The binder covers a patch of beta strands and adjoining loops on a DUF4440 domain-containing protein from Bacteroidota. It is a largely polar surface, offering serines, threonines, positively charged side chains and backbone groups available for hydrogen bonding.

Target sequence: MKRTFLFLMLCGCSLVMRAQTADEKAVAAAVETLRKAMVDADKAGLEKITADALSYGHSSGKVENKAAFVEAIVTGKSDFKSIELADQTITISENLALVRHKLTGETNNDGQPGTVNLGVLLVWQKQKGQWKLIGRQAFKL

Starting binder, a nanobody: QLQLVESGGGLVQAGGSMRLSCAASRNIGFYEMGWHRQAPGKQRELVAKIDDGGADYADSVKGRFTISRDNTKNTVYLQMNSLKVEDTAVYYCAALDRNYDTRYWGQGTQVTVSS

Structure prediction before any mutation:
């Protein structure tokens, strides 16, 4: 009777830890989906991974809505040849996730090669069981 | 497309001076302009930058180098004084487009400081 009671308490703790890990893994997967869709200029992927209320900020203070962000990527005004993410952290708060990372990469905006080197905050919201990007702000390092 | 063309590099004796120029193919008032350098076997490093908020310098060149710009000529300058052998590098002009967070590069000009 005492051994069975202790076993049930240990199982309860394991379930709580796995639930937290699952949300962090789902958000990390969403970040990777966004990264690949931006590199690939994948219109359908970008529209699926972003919330309708997306606010996408550049380091200048320029802010794009979802339509403007997707158009800039698809037309090549903003063309990432590569995106490398470093120092990524994920904080889950109920249906919100805050992601921070360093973003570097090579670009080819309007056919002109260049580079990026940014700090980034991403805000994710769980909508109908799926994580959607609702906010992004880049800043100079 | 934005084109950046560096000029003014060459050979100079230690303790000497040299002025680099970077001609841009369009208005530079929109960009943060900068000079970077890359010595053999080293990573490219920022030397100086300038925008509407002013100029900023790497610690290794403060007091010796001066960045300036002439927006009417779309040209950025780097005045290099009291040159040292360790200033030997390829110097690159750079323009940061803040609207897309992208830096564009010139082809570079060699600066060689002889002892």
């Amino acid at each position: 009777m005492k051994r069975t009671f202790l076993f049930l308490m240990l199982c309860g703790c394991s379930l709580v830890m796995r639930a937290q890990t699952a949300d962090e893994k789902a958000v990390a997967a969403a970040v990777e989906t966004l990264r690949k869709a931006m590199v690939d200029a994948d219109k359908a992927g970008l529209e699926k991974i972003t919330a309708d209320a997306l606010s996408y900020g550049h380091s200048s203070g320029k802010v794009e809505n979802k339509a403007a962000f997707v158009e800039a990527i698809v037309t090549g005004k903003s063309d990432f040849k590569s995106i490398e993410l470093a120092d990524q952290t994920i904080t889950i708060s109920e249906n919100l996730a805050l992601v921070r990372h360093k973003l570097t990469g090579e670009t080819n905006n309007d056919g002109q090669p260049g580079t990026v080197n940014l700090g980034v905050l991403l805000v994710w919201q769980k909508q109908k069981g799926q994580w959607k990007l609702i906010g992004r702000q880049a800043f100079k390092l | 497309q934005l084109q950046l063309v560096e000029s003014g590099g060459g050979l100079v004796q230690a303790g000497g001076s040299m002025r680099l120029s970077c001609a841009a193919s369009r208005n530079i008032g929109f960009y943060e302009m900068g000079w970077h350098r890359q010595a053999p076997g080293k990573q490219r490093e920022l030397v100086a930058k300038i925008d509407d908020g002013g100029a900023d310098y790497a610690d290794s060149v403060k007091g010796r180098f001066t960045i300036s710009r002439d927006n009417t000529k779309n040209t950025v300058y780097l005045q290099m004084n009291s040159l040292k052998v360790e200033d030997t590098a390829v110097y690159y002009c750079a323009a940061l487009d803040r609207n897309y967070d992208t830096r564009y590069w010139g082809q570079g000009t060699q600066v060689t400081v002889s002892s």

Residues are numbered sequentially along each chain, not by an antibody scheme. All structures are computed, and each effect comes from comparing predicted interfaces rather than from measurement.

Most of the contact comes from the nanobody's third binding loop, CDR3. Its residues 98 to 101 lie around the target's His58, Ser59, Ser60 and Lys62, while residues 102 to 104 follow the strands carrying the target's Asn109 and Thr115. Each step mutates the baseline, the best design so far.

## Step 1: Positions 96, 101 and 104

Mutating leucine 96 to isoleucine, aspartate 101 to glycine and tyrosine 104 to leucine sharply decreases predicted affinity. The variant cannot be placed reliably on the target. It gives up the carboxylate that hydrogen bonds to the target's His58 and Ser59, and the ring lying against Gln112, Pro113 and Gly114. Either loss could matter, and the starting design remains the baseline.

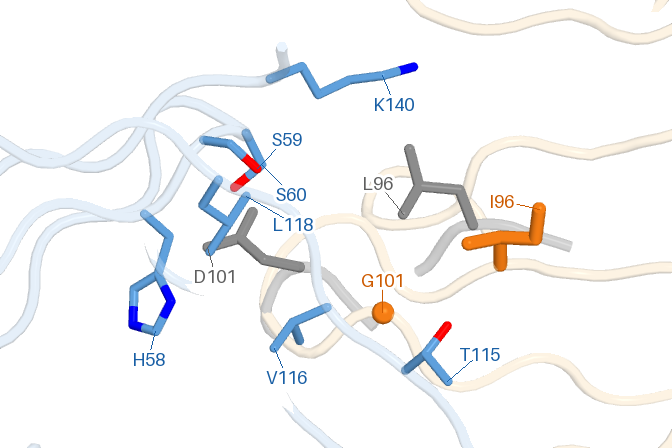
Aspartate 101 to glycine and leucine 96 to isoleucine, with old side chains gray, new ones orange, and target residues including His58, Ser59 and Lys140 blue. In every panel, a dashed line is a polar contact in that particular model; some don't hold up in repeat predictions, and the text doesn't count them.

## Step 2: Position 103

Arginine 103 to tyrosine is predicted to be advantageous and enters the baseline. Both residues pair backbone to backbone with the target's Thr115. Elsewhere, the binder's Asn99 and Tyr100 lose hydrogen bonds to the target's Ser60 and Lys62, so the contacts do not explain the gain.

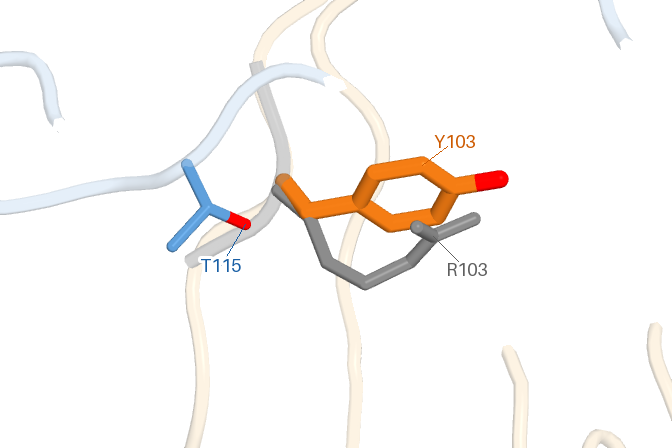
Arginine 103 to tyrosine, beside the target's Thr115.

## Step 3: Position 98

With arginine 98 to glycine, predicted affinity increases, and the mutation is kept. Arginine rests against the target's Ser60 and bonds to it through its backbone, whereas glycine's backbone bonds to both Ser59 and Ser60. The bonds lost in step 2 return, and the binder's Leu96 meets the target's Lys140. Glycine's flexibility probably lets the loop settle closer.

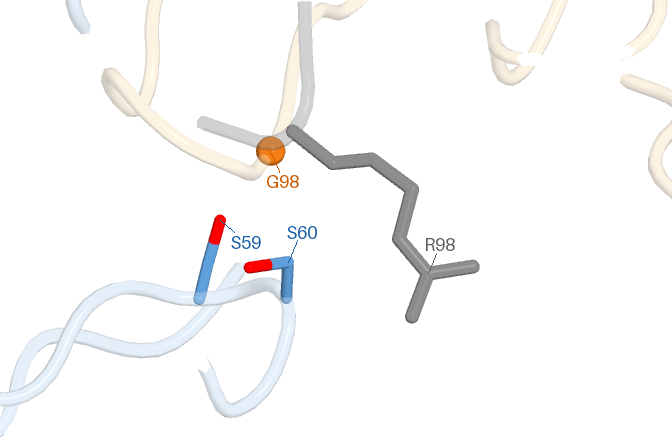
Arginine 98 to glycine, with the target's Ser59 and Ser60.

## Step 4: Positions 101, 102 and 104

Together, aspartate 101 to arginine, threonine 102 to serine and tyrosine 104 to glycine are predicted to be very damaging. No dependable complex emerges. In the baseline, Asp101 forms a salt bridge with the target's Arg136, so reversing its charge plausibly causes repulsion, though removing the Tyr104 ring could be just as costly.

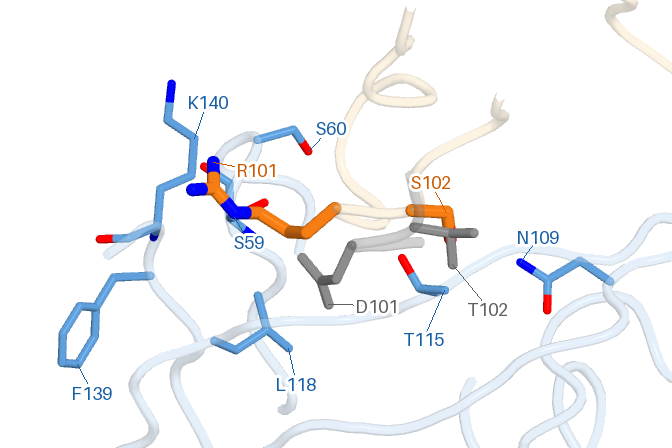
Aspartate 101 to arginine and threonine 102 to serine, overlaid on the baseline pose near the target's Ser59, Asn109 and Leu118.

## Step 5: Positions 98, 102 and 103

Predicted affinity is far lower after mutating glycine 98 to tyrosine, threonine 102 to aspartate and tyrosine 103 to tryptophan. The binder's placement becomes uncertain. Bulk beside the target's Ser60 may be responsible, or a new charge where threonine bonded to the target's Asn109, but the effects cannot be separated.

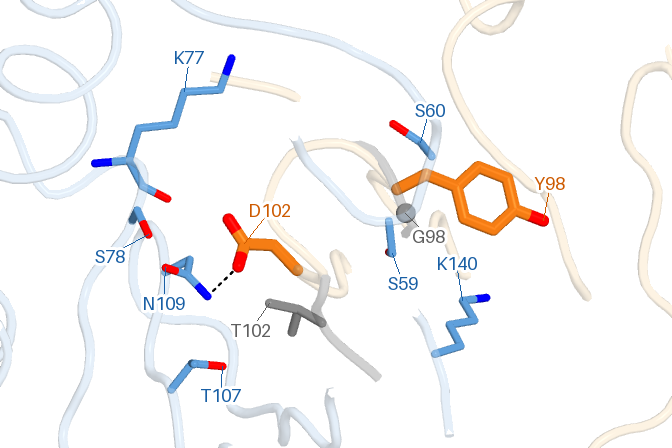
Glycine 98 to tyrosine and threonine 102 to aspartate, near the target's Ser59, Ser60, Thr107 and Asn109.

## Step 6: Positions 98, 100 and 102

A variant combining glycine 98 to lysine, tyrosine 100 to arginine and threonine 102 to valine is predicted to bind much more weakly. Arg100 gains a salt bridge to the target's Glu64 but sits near the positive Lys62. Lys98 lacks the backbone bond to the target's Ser59, and Val102 has no hydroxyl to offer Asn109. The binder's Asp101 and Tyr104 also lose their links to Arg136 and Asn109, suggesting a disturbance along the loop.

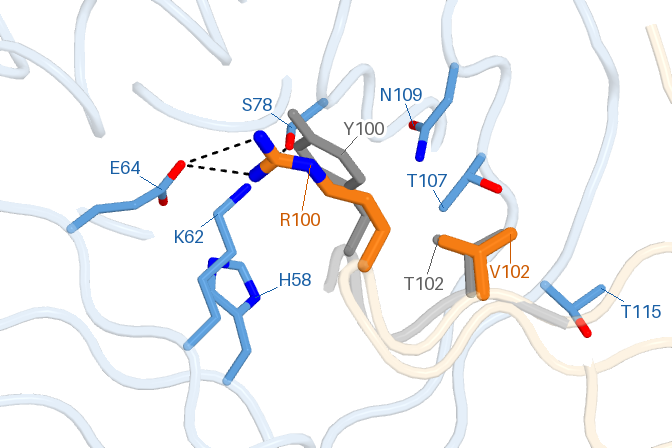
Tyrosine 100 to arginine and threonine 102 to valine, with the target's Lys62, Glu64, Thr107 and Asn109.

## Step 7: Position 100

Tyrosine 100 to serine is predicted to be tolerated, with little change either way, and the baseline keeps tyrosine. That side chain hydrogen bonds to the target's Lys62 and leans on Lys77 and Ser78, while serine only grazes His58 and Asn109. The ring's contacts apparently add little overall.

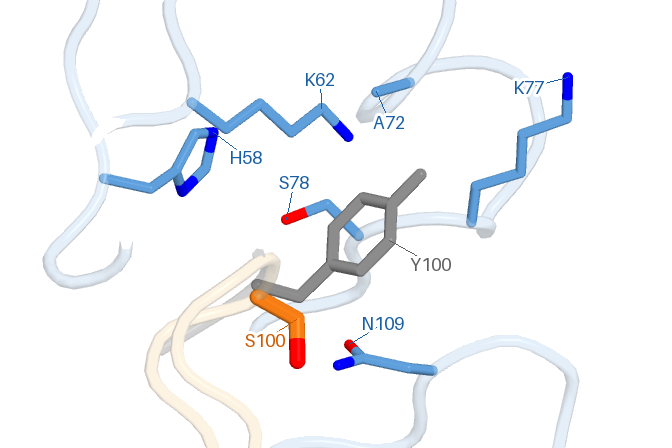
Tyrosine 100 to serine, among the target's His58, Lys62, Lys77 and Ser78.

## Step 8: Position 98

Mutating glycine 98 to valine lowers predicted affinity, so glycine stays. Valine presses against the target's Ser60 but loses the backbone bond to Ser59. Other contacts go too, including the salt bridge from Asp101 to the target's Arg136. As with arginine, a side chain here seems to hinder the loop's fit.

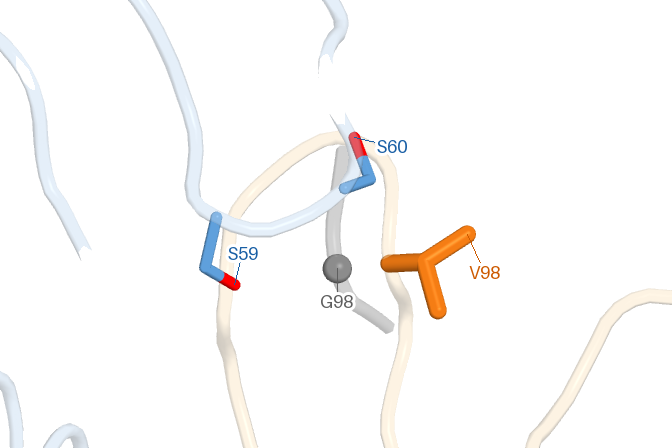
Glycine 98 to valine, next to the target's Ser59 and Ser60.

## Step 9: Position 104

On its own, tyrosine 104 to tryptophan is predicted to be severely damaging. No convincing bound arrangement remains. Tyrosine hydrogen bonds to the target's Asn109 while lying against Gln112, Pro113 and Gly114. Tryptophan is larger and lacks the hydroxyl, so being aromatic appears insufficient here.

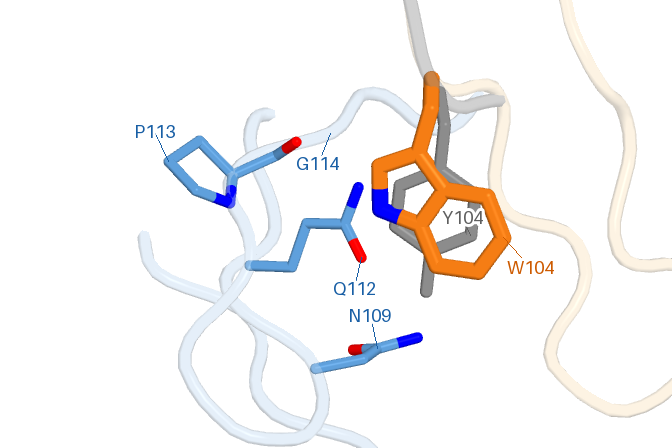
Tyrosine 104 to tryptophan, with the target's Asn109, Gln112, Pro113 and Gly114.

## Step 10: Positions 96, 99 and 100

With leucine 96 to tyrosine, asparagine 99 to aspartate and tyrosine 100 to arginine, the design is predicted to bind more tightly, and all three join the baseline. Tyr96 keeps the contact with the target's Lys140 and adds a hydrogen bond to Ser59. Asp99 retains asparagine's contacts with the target's His58, Ser60 and Lys62, and its charge may suit that lysine. Arg100 trades the ring's contacts for a bond to the backbone of the target's Lys77 and a salt bridge with Asp110. No single mutation can take the credit.

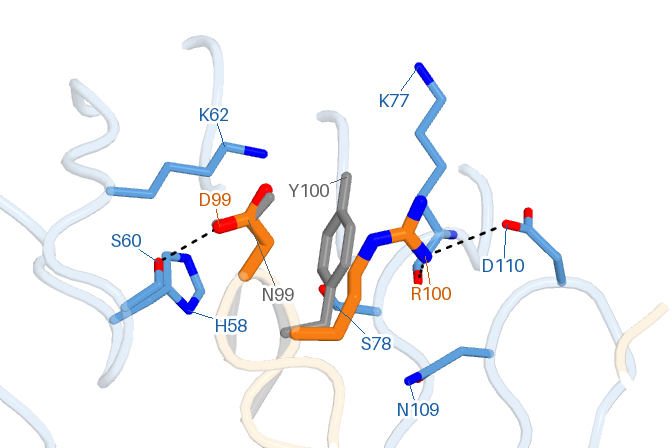
Tyrosine 100 to arginine and asparagine 99 to aspartate, near the target's Ser60, Lys62, Lys77 and Asp110.

## Step 11: Positions 96, 98 and 100

Predicted affinity decreases steeply with tyrosine 96 to leucine, glycine 98 to glutamate and arginine 100 to tyrosine. Glu98 gains a salt bridge to the target's Lys140, but neither it nor Leu96 bonds to Ser59, and the bridge to the target's Asp110 disappears. The new charge pair does not seem to compensate.

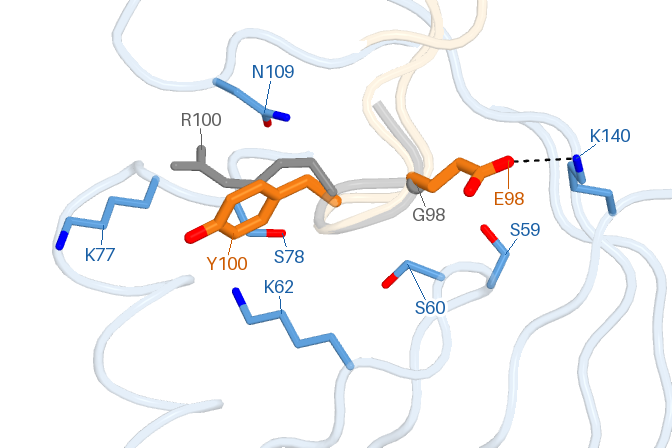
Arginine 100 to tyrosine and glycine 98 to glutamate, with the target's Ser60, Lys62, Lys77 and Lys140.

## Step 12: Positions 98, 99 and 103

Glycine 98 to isoleucine, aspartate 99 to asparagine and tyrosine 103 to valine leave predicted affinity much lower. Val103 preserves the backbone pairing with the target's Thr115. However, Ile98 loses the bond to the target's Ser59, and Asn99 only brushes its former partners. Asparagine made those contacts in earlier baselines, so its branched neighbor may be displacing it.

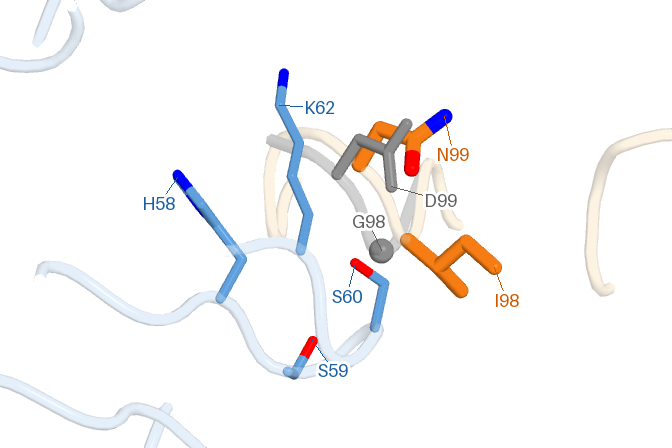
Glycine 98 to isoleucine and aspartate 99 to asparagine, beside the target's His58, Ser59, Ser60 and Lys62.

## Step 13: Position 97

Aspartate 97 to phenylalanine leaves predicted affinity about the same and is not carried forward. Neither side chain has a consistent contact with the target. The binder's Arg100 switches its salt bridge from the target's Asp110 to Glu64, and Tyr104 loses its bond to the target's Asn109, with no evident net cost.

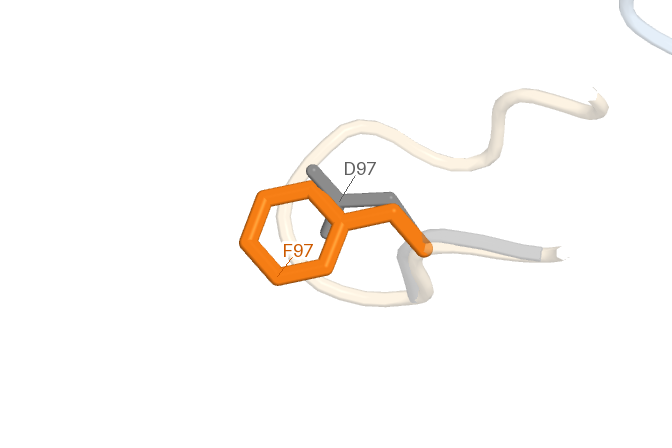
Aspartate 97 to phenylalanine, with no target residue near enough to draw.

## Step 14: Positions 96, 101 and 102

Combining tyrosine 96 to leucine, aspartate 101 to asparagine and threonine 102 to glutamine is predicted to be highly damaging. The variant finds no clear position on the target. Asparagine resembles aspartate in shape but cannot form the salt bridge to the target's Arg136, one possible cause among three changes.

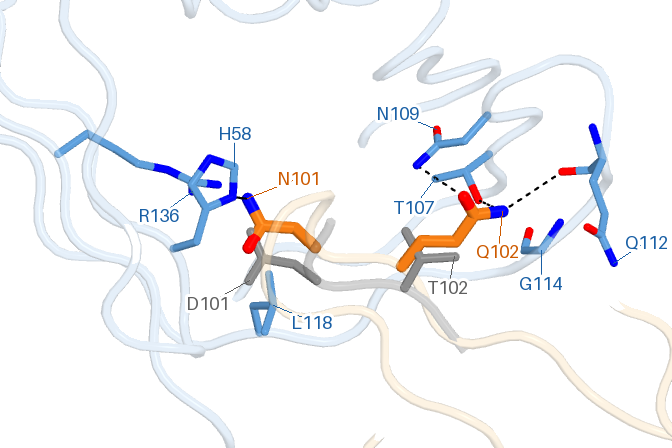
Aspartate 101 to asparagine and threonine 102 to glutamine, near the target's His58, Asn109, Leu118 and Arg136.

## Step 15: Positions 102, 103 and 104

After threonine 102 to serine, tyrosine 103 to asparagine and tyrosine 104 to histidine, the design is predicted to bind far more weakly. Ser102 and Asn103 keep the bonds to the target's Asn109 and Thr115, while His104 bonds to the backbone of Pro113 instead of Asn109. Packing against the target's Pro113 and Gly114 is lost, suggesting that close fit matters alongside hydrogen bonding.

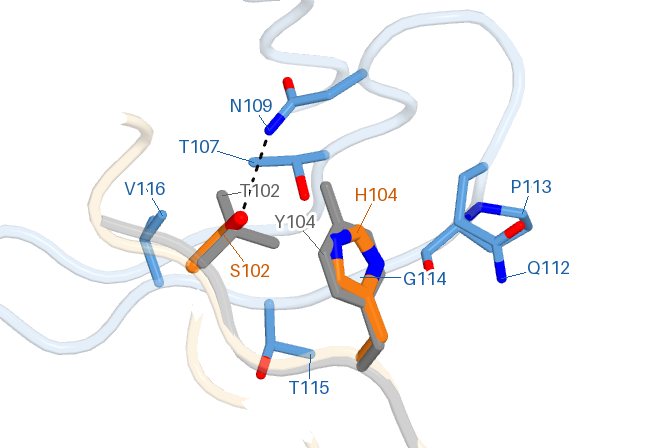
Tyrosine 104 to histidine and threonine 102 to serine, with the target's Asn109, Gln112, Pro113 and Gly114.

## Step 16: Position 101

Aspartate 101 to threonine greatly decreases predicted affinity. The modelled complex is no longer trustworthy. Aspartate hydrogen bonds to the target's His58 and Ser59, touches Leu118 and pairs with Arg136. Threonine's neutral hydroxyl apparently cannot stand in for the carboxylate in that network.

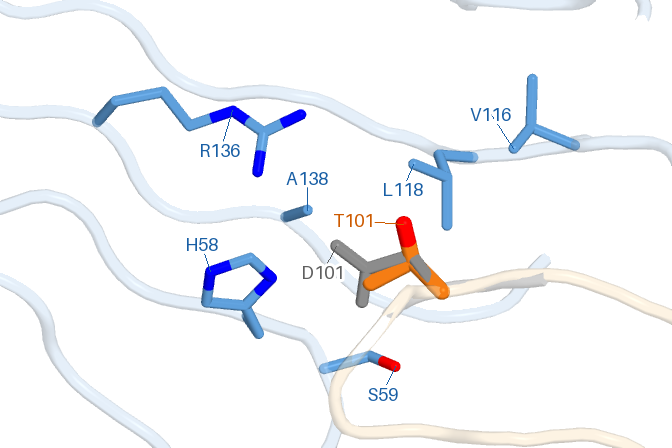
Aspartate 101 to threonine, among the target's His58, Ser59, Leu118 and Arg136.

## Step 17: Position 101

With aspartate 101 to isoleucine, predicted affinity is far lower, and no reliable binding position emerges. A hydrocarbon side chain could in principle suit the target's Leu118, but it offers no polar partner to His58, Ser59 or Arg136, which probably matters more.

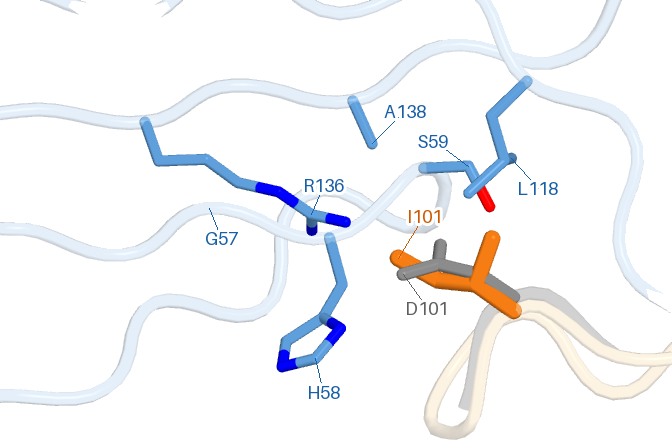
Aspartate 101 to isoleucine, overlaid on the baseline pose beside the target's His58, Ser59, Leu118 and Arg136.

## Step 18: Positions 96, 99 and 100

Tyrosine 96 to glutamate, aspartate 99 to alanine and arginine 100 to tyrosine are together predicted to be strongly damaging, so the baseline holds. Glu96 forms a salt bridge with the target's Lys140 but drops the bond to Ser59. Ala99 keeps only its backbone bond to the target's His58, and Tyr100 cannot form the bridge to Asp110. The binder's Gly98 also loses backbone bonds, pointing to a poorer fit around the target's serines.

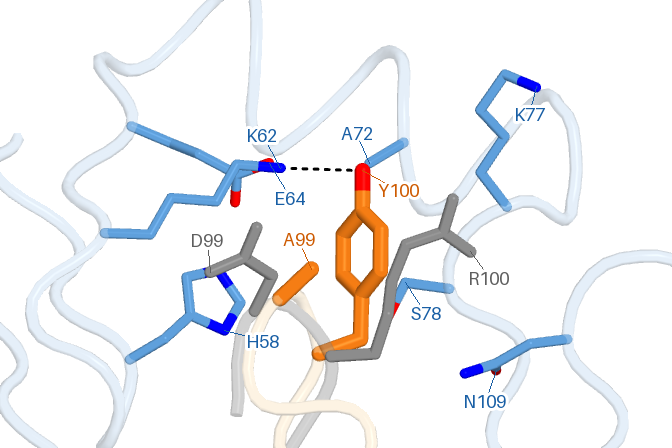
Arginine 100 to tyrosine and aspartate 99 to alanine, near the target's His58, Lys62, Ala72 and Ser78.

## What the predictions favor

The best design is the one from step 10, predicted to bind far more tightly than the start. It carries leucine 96 to tyrosine, arginine 98 to glycine, asparagine 99 to aspartate, tyrosine 100 to arginine and arginine 103 to tyrosine.

Final sequence: QLQLVESGGGLVQAGGSMRLSCAASRNIGFYEMGWHRQAPGKQRELVAKIDDGGADYADSVKGRFTISRDNTKNTVYLQMNSLKVEDTAVYYCAAYDGDRDTYYWGQGTQVTVSS

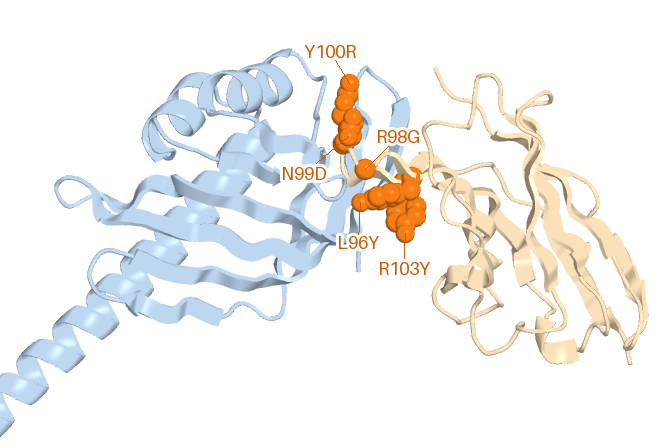
The whole final complex, with the target pale blue, the binder pale orange and side chains that differ from the start as orange spheres.

The binder's Asp101 and Tyr104 appear to carry the interface. The predictions favor a short carboxylate facing the target's His58, Ser59 and Arg136, and a tyrosine ring against Gln112, Pro113 and Gly114. They also favor glycine at binder position 98, where the backbone meets the target's serine loop. Thr102 looks worth keeping for its hydroxyl and compact packing, although it is never mutated alone.

The binder's Tyr96, Asp99 and Arg100 are favored as a group, supplying hydrogen bonds and complementary charges. Tyrosine is preferred to arginine at 103, although the contact there is through the backbone. Positions 97 and 100 each tolerate a very different side chain and seem the safest to vary. The predictions argue against replacing Asp101, resizing Tyr104, adding bulk at 98, or gaining a salt bridge to the target's Lys140 at the expense of hydrogen bonds to Ser59.